The target is the protein component of ribonuclease P, the enzyme that trims the 5′ leader from precursor tRNA. The site addressed here consists mostly of loops, with contributions from neighbouring helices and a strand.

The target sequence is: MLPAAHRMRRSDQFGQTVRTGVRTGKSTMVVHMTLNPESHDVPLVGFVVSKAVGNAVTRNLVKRRLRALSRAQLPTFPTGSHVVVRALPQAARSDFGQLELDFAACLRRNQRLLHQ

The starting binder, a nanobody (VHH), is: EVQLVESGGGVVQPGRSLRLSCAASGFDVYWQSMHWVRQAPGKGLEWIGNILVKGKTKYNPSLKSLVTISRDDSTNTLYLQMNSLRAEDTAIYYCARGGRFNPSSGSKNMKFQSWGKGTLVTVSS

Here is the predicted structure of the unmutated complex.
């Protein structure tokens, strides 16, 4: 379960992260990330799982899986970062292992882009 | 699993310098705010300072001239350099990962995500 302190809740945070962040896409998801290197705030993570992914049961399953992946990778999220994970329709048709590979690859590339 | 392991403590004479190390595993110190905190015998926690993502540092004003925080990203290690040690610097020294902290209130509201077990420094003549 992703701790409440790490959950992104405000729509302006989602919008800013998507519009201004670095992004990486894979077959199952797109991950957006911003970083304020002077912030000491804990990382925030938000999820976007639209009706294009499937019905309510399917969307809830995909969201639960993405939350589990984010919790497992939480120690790797930079302090002061905002992360938005957008599920693509393929996420509903992929197993947890494929989601895990895609998520890790997105995070690695986004961090590389932010390192500059 | 996240781990923080402090080392370099021991008995040291007043006026000497000492460098403490904090070996981190399970995350990269480069991407985290990292802190040093100490607890002297019978006292509360005292925040020493931090190093933020990309290297900016801040220090407790009362200790600013005596300490330097640095890190080595290649060894994933955080350091605390302490100079001109005095008996009042005797304490258990901890490194900590992340968390919100108000340096103006000292130890108040220190809620770090991870803590090391500490290393004891004794300053004794």

All structures and binding outcomes here are computed, not measured. Numbering runs sequentially along each chain and follows no antibody scheme. In the starting model, the binder's CDR1 lies against target Pro75 to Thr79 and the target's C-terminal end, CDR2 meets target Pro37 and Glu38, and CDR3 reaches target His40 to Val42.

The first step is p.Trp31Leu + p.Gly99Leu. In CDR1, Trp31 rests against target Leu35, Pro78, Gln111, Leu114 and His115 and shares a backbone hydrogen bond with target Thr79; CDR3 Gly99 grazes target His40. With these edits in place, predicted binding falls sharply. No reliable pose emerges. Leucine may be too small to replace the indole, although either edit could be responsible.

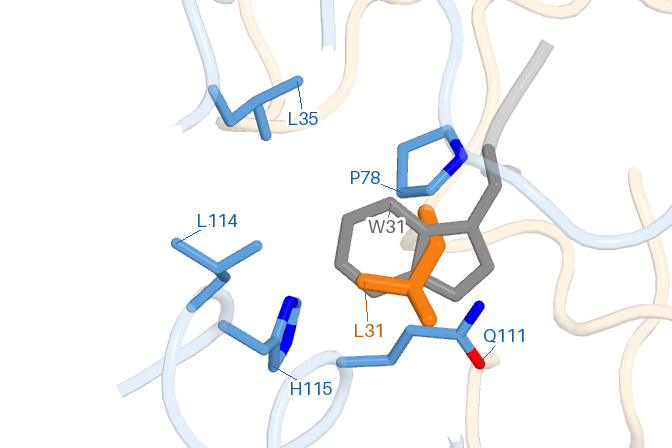
The edit p.Trp31Leu, with the old side chain gray, the new one orange, and target Leu35, Pro78, Gln111, Leu114 and His115 blue. Only one of the repeated predictions is pictured each time, with dashes for its possible hydrogen bonds; some don't hold up in repeat predictions, and the text doesn't count them.

The edit p.Phe27Arg replaces a CDR1 ring that lies on target Pro75. If it goes ahead, the running best is expected to remain by far the better binder. The variant cannot be placed with confidence, perhaps because a charged side chain suits neither the nonpolar proline nor the fold of CDR1.

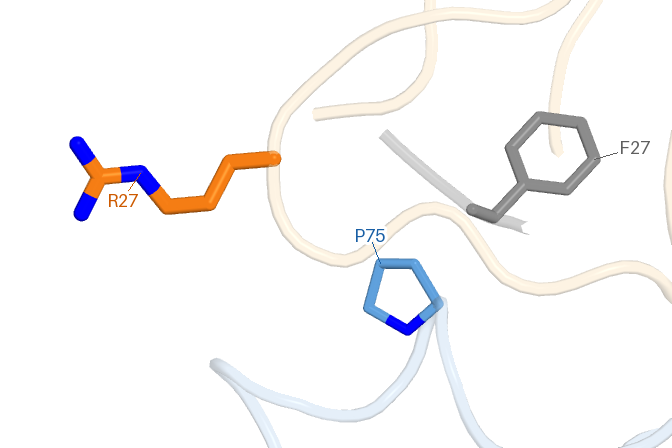
The edit p.Phe27Arg beside target Pro75, with the variant laid onto the earlier design's pose.

Next, p.Trp31Gln + p.Arg97Ile alters the broadly packed tryptophan and a CDR3 arginine that skims target Pro75. The predicted change in binding is a large decrease. The pose is uncertain; polar glutamine probably substitutes poorly for a wide aromatic face, but its effect is not isolated.

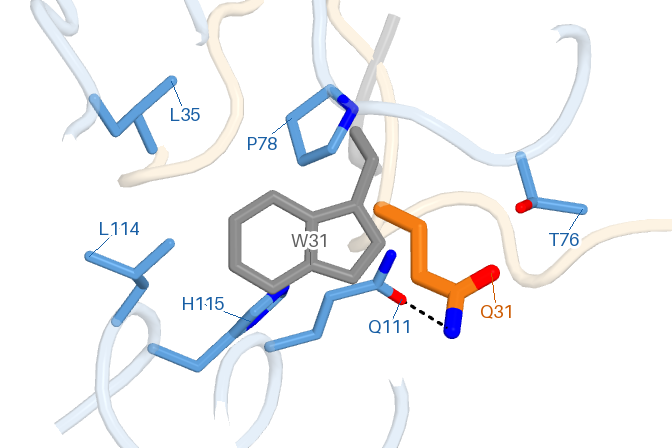
The edit p.Trp31Gln among target Leu35, Pro78, Gln111, Leu114 and His115.

In p.Ser33Asn + p.Leu52Tyr, the outgoing CDR1 serine touches target Thr79 and bonds to it through its backbone, while the CDR2 leucine leans on target Glu38. As for this pair, the binder ends up binding better in the prediction, and both edits are carried forward. Asn33 keeps the serine's contacts, Tyr52 covers target Pro37, Glu38 and His40, and both hydrogen-bond to that histidine. Binder Lys56 gains packing against target Glu38, while binder Arg100 loses its salt bridge to target Asp41. Fuller coverage of this loop plausibly explains the joint gain.

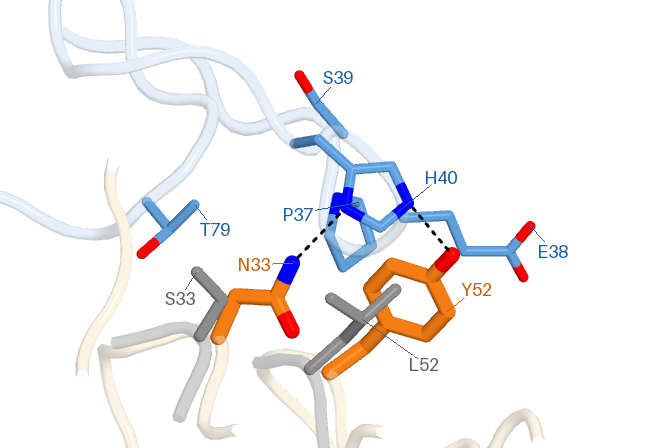
The edits p.Ser33Asn + p.Leu52Tyr with target Pro37 to His40 and Thr79.

The step p.Tyr52Lys + p.Arg100Tyr exchanges that new ring and a CDR3 arginine now only brushing target His40. With both in place, predicted binding stays about level, and neither is kept. Lys52 forms a salt bridge with target Glu38 and Tyr100 settles against target His40, while binder Val53 and Lys56 lose packing. Gains and losses may cancel.

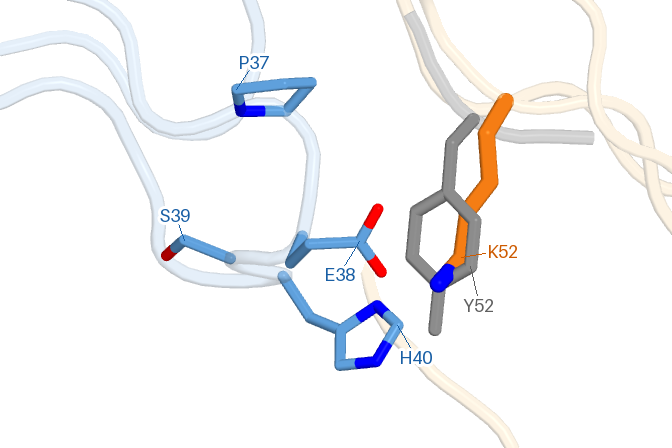
The edit p.Tyr52Lys beside target Pro37 to His40.

Alone, p.Tyr52Asn removes the ring spanning target Pro37, Glu38 and His40. If it is made, the running best is predicted to be the better binder. Asn52 only hydrogen-bonds to the backbone of target Pro37; binder Lys56 loses its hold on target Glu38, and binder Lys54 its bond to target Leu114. A short, neutral side chain apparently replaces neither the ring's surface nor lysine's charge pairing.

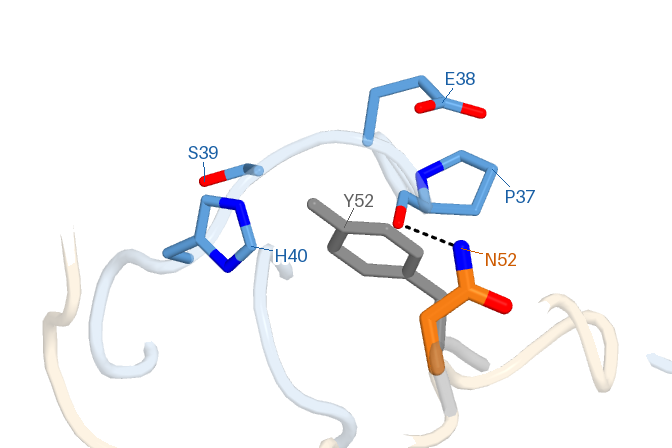
The edit p.Tyr52Asn beside target Pro37 to His40.

The edit p.Val53Met lengthens a CDR2 residue touching target Pro37. The computed change in binding is negligible, so valine stays. Met53 additionally reaches target Leu35, but binder Tyr52 trades target Glu38 and His40 for Thr79, which may offset the extra packing.

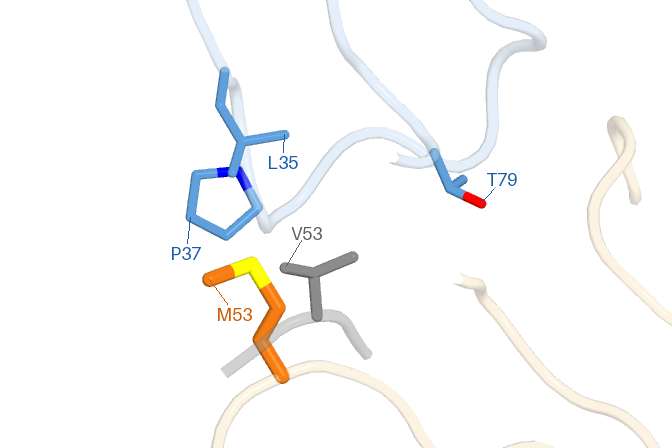
The edit p.Val53Met with target Leu35, Pro37 and Thr79.

In CDR1, p.Gln32Thr shortens a residue that hydrogen-bonds to target Thr79 and to the backbone of target Pro75 and Phe77. After this edit, the binder ends up with far weaker predicted binding. No dependable pose is found. Threonine is also polar, but probably lacks the reach to bridge these partners.

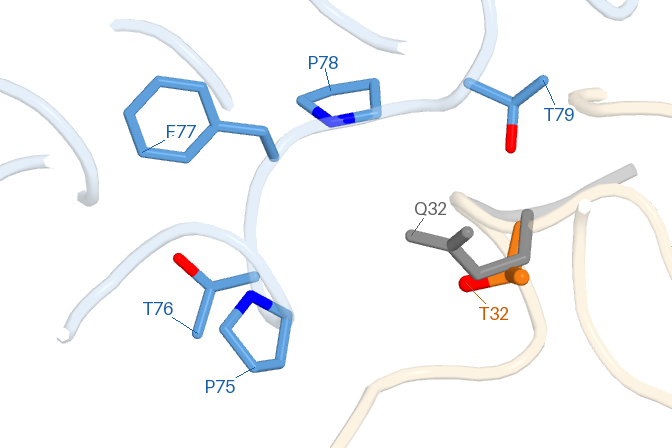
The edit p.Gln32Thr against target Pro75 to Thr79.

The step p.Trp31Pro + p.Tyr52Val removes the indole lying between target Leu35, Pro78 and His115, together with the ring on target Pro37, Glu38 and His40. With these edits in place, modelled binding drops steeply. The complex has no trustworthy arrangement. Lost aromatic surface is a likely cause, and proline, which lacks an amide hydrogen, could also disturb backbone pairing.

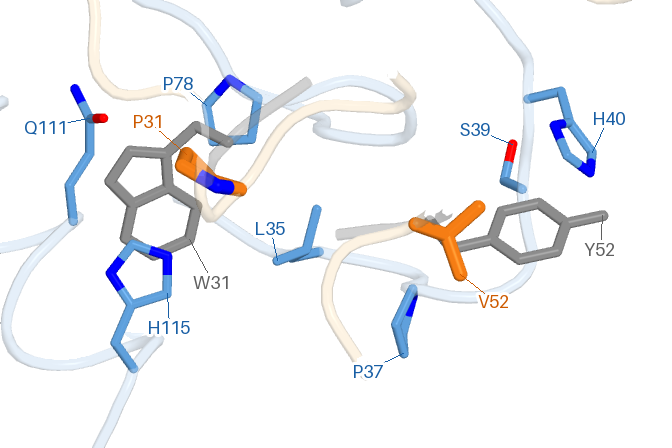
The edits p.Trp31Pro + p.Tyr52Val with target Leu35, Pro37, His40, Pro78 and His115.

In p.Tyr30Asp + p.Pro103Ala, the CDR1 tyrosine lies against target His115, whereas the CDR3 proline has no consistent partner. If the pair goes ahead, the running best is expected to bind much better than the variant. The binder's placement becomes uncertain. Either the lost ring contact or a loosened CDR3 could account for this.

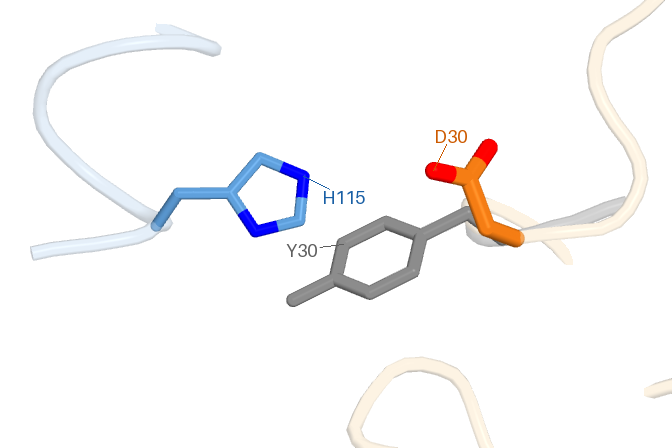
The edit p.Tyr30Asp next to target His115.

The edit p.Gly98Lys adds a side chain where CDR3 just grazes target Thr79. The predicted change in binding is a decrease. Lys98 only skims target Pro43, Leu74, Phe77 and Thr79, suggesting that its charge enters largely nonpolar surroundings without a partner.

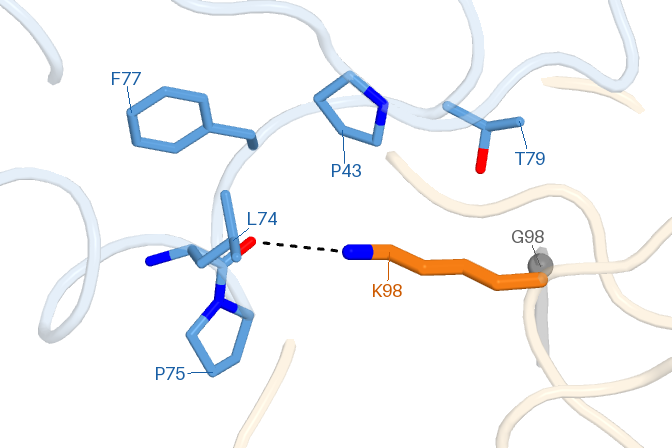
The edit p.Gly98Lys near target Pro43, Leu74, Pro75, Phe77 and Thr79.

Next comes p.Phe27Ile + p.Lys54Trp. In the running best, binder Phe27 lightly touches target Pro75, while CDR2 Lys54 rests on target Pro37 and bonds to the backbone of target Leu114. As for these edits, the binder ends up binding worse in the model. Ile27 nevertheless meets target Pro75, Trp54 covers target Leu35 and Pro37, and polar contacts appear elsewhere. The missing lysine bond may matter, but the contacts do not clearly explain the decline.

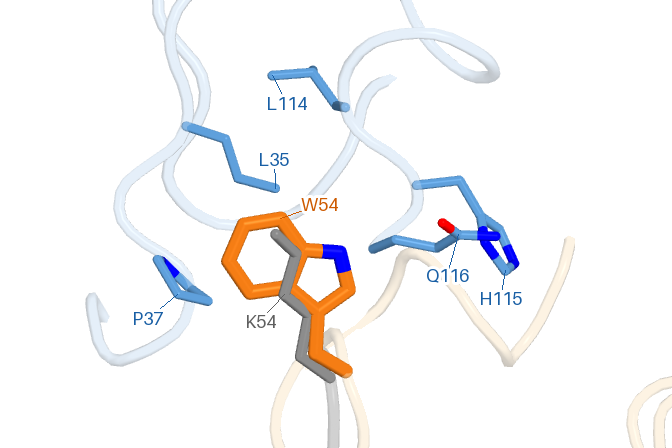
The edit p.Lys54Trp with target Leu35, Pro37 and Leu114 to Gln116.

Within CDR3, p.Arg100Gly + p.Asn102Ser replaces an arginine in marginal contact with target His40 and an asparagine with no stable contact. With both in place, predicted binding rises markedly, and this becomes the running best. Gly100 pairs backbone to backbone with target His40, the backbone of binder Phe101 also bonds to that histidine, and Ser102 nestles against it. Binder Phe27 regains its packing on target Pro75. Smaller residues seem to let CDR3 close around the histidine.

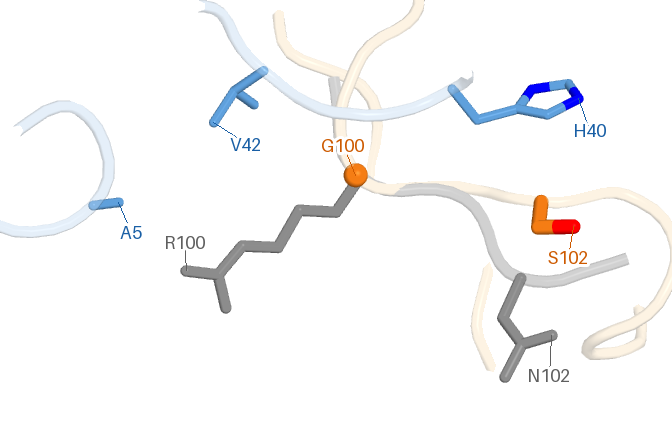
The edits p.Arg100Gly + p.Asn102Ser with target Ala5, His40 and Val42.

The edit p.Gln113Trp enlarges a CDR3 residue that sits against target Val42. If it is made, the running best is predicted to remain the better binder. Trp113 contacts target His6 and Pro43 instead, and binder Val2 and Phe27 both lose their packing on target Pro75. The bulky ring may lever this edge of the interface apart.

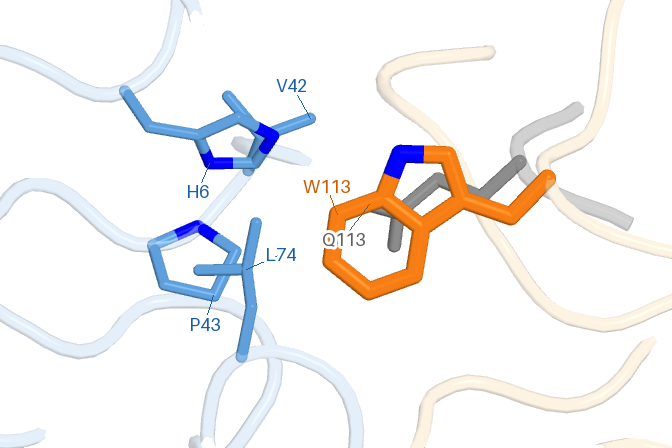
The edit p.Gln113Trp among target His6, Val42, Pro43 and Leu74.

The edit p.Tyr52Phe deletes the hydroxyl from a ring that now lies on target Glu38 and His40 and hydrogen-bonds to the latter. The computed change in binding is an increase, and the edit is kept. Phe52 covers target Pro37 as well as Glu38 and His40, and binder Asn33 gains a bond to the backbone of target Ser39. The ring's fit appears to matter more than the hydroxyl's bond.

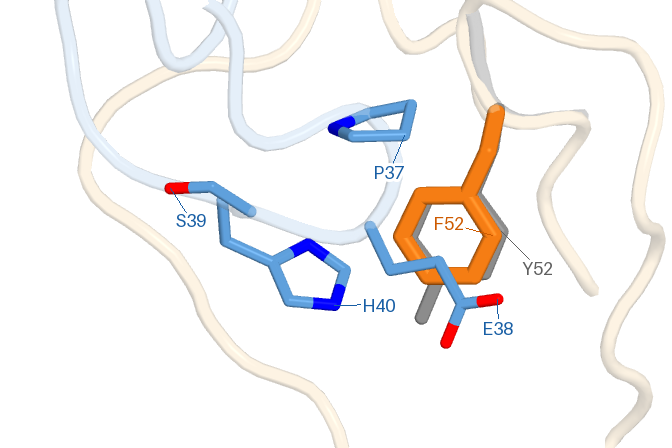
The edit p.Tyr52Phe beside target Pro37 to His40.

In CDR1, p.Gly26His changes a residue at the fringe of target Pro75. As for this edit, the binder is predicted to bind about as well as before, and glycine is retained. His26 makes the same glancing contact, so the position is probably peripheral.

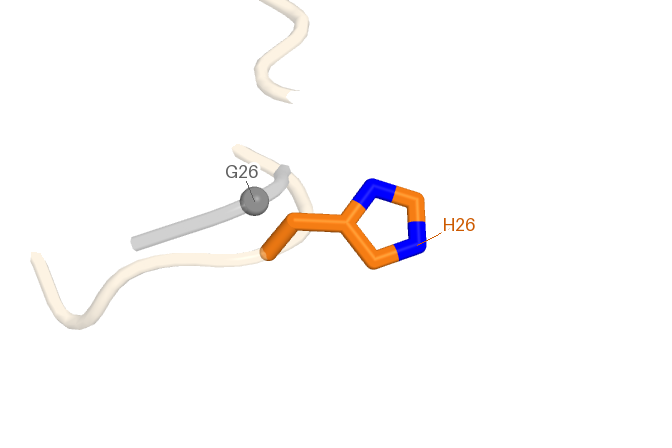
The edit p.Gly26His, with no target residue close enough to be drawn.

The edit p.Gly100Leu puts a side chain on the CDR3 glycine that pairs with the backbone of target His40. With it in place, predicted binding falls. Leu100 preserves that bond, but the histidine loses its hydrogen bond with binder Phe101 and its packing with binder Ser102. This suggests that glycine itself helps the loop approach closely.

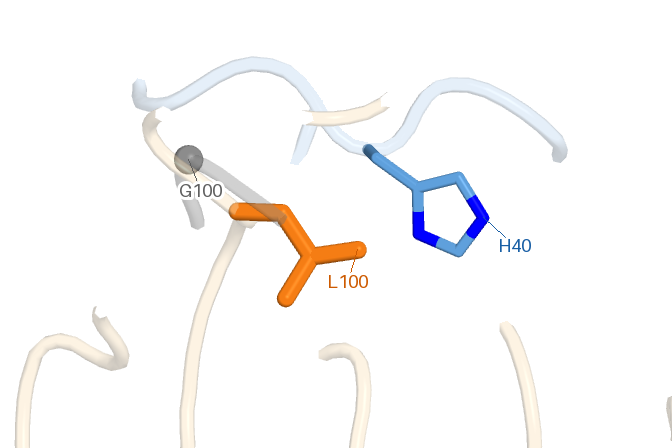
The edit p.Gly100Leu next to target His40.

The best design overall carries p.Ser33Asn + p.Leu52Phe + p.Arg100Gly + p.Asn102Ser. Its interface is modelled with confidence, and it is predicted to bind far better than the starting nanobody.

Its sequence is: EVQLVESGGGVVQPGRSLRLSCAASGFDVYWQNMHWVRQAPGKGLEWIGNIFVKGKTKYNPSLKSLVTISRDDSTNTLYLQMNSLRAEDTAIYYCARGGGFSPSSGSKNMKFQSWGKGTLVTVSS

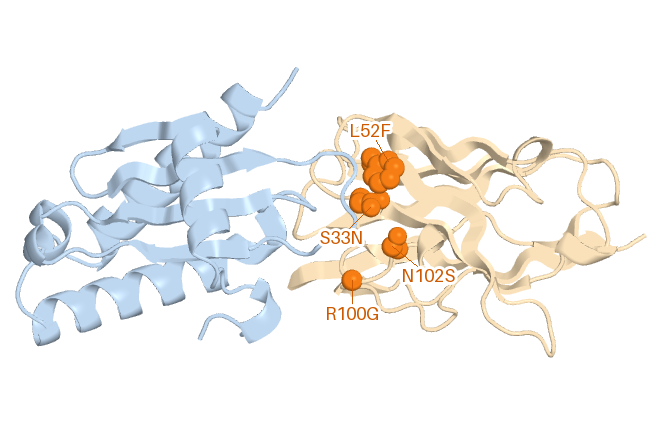
The whole final complex, with the target pale blue, the binder pale orange, and side chains that differ from the start as orange spheres.

The predictions favour a binder that preserves its CDR1 anchor: a broad aromatic residue at 31 against target Leu35, Pro78 and the C-terminal end, and a glutamine at 32 long enough to bond with target Pro75, Phe77 and Thr79. They also support keeping the rings at binder positions 27 and 30, although the evidence for 30 and 31 comes only from paired edits.

The predicted gains lie along target Pro37 to His40. This loop is best served by phenylalanine at binder position 52 and glycine at 100, accompanied by Asn33 and Ser102, whose separate contributions are untested. Binder Lys54 and Lys56 supply flanking polar contacts. The predictions disfavour a long, positively charged side chain at binder positions 27 and 98, a short polar one at 32 and 52, and added bulk at 100 and 113, where a larger residue can cost contacts elsewhere in the interface.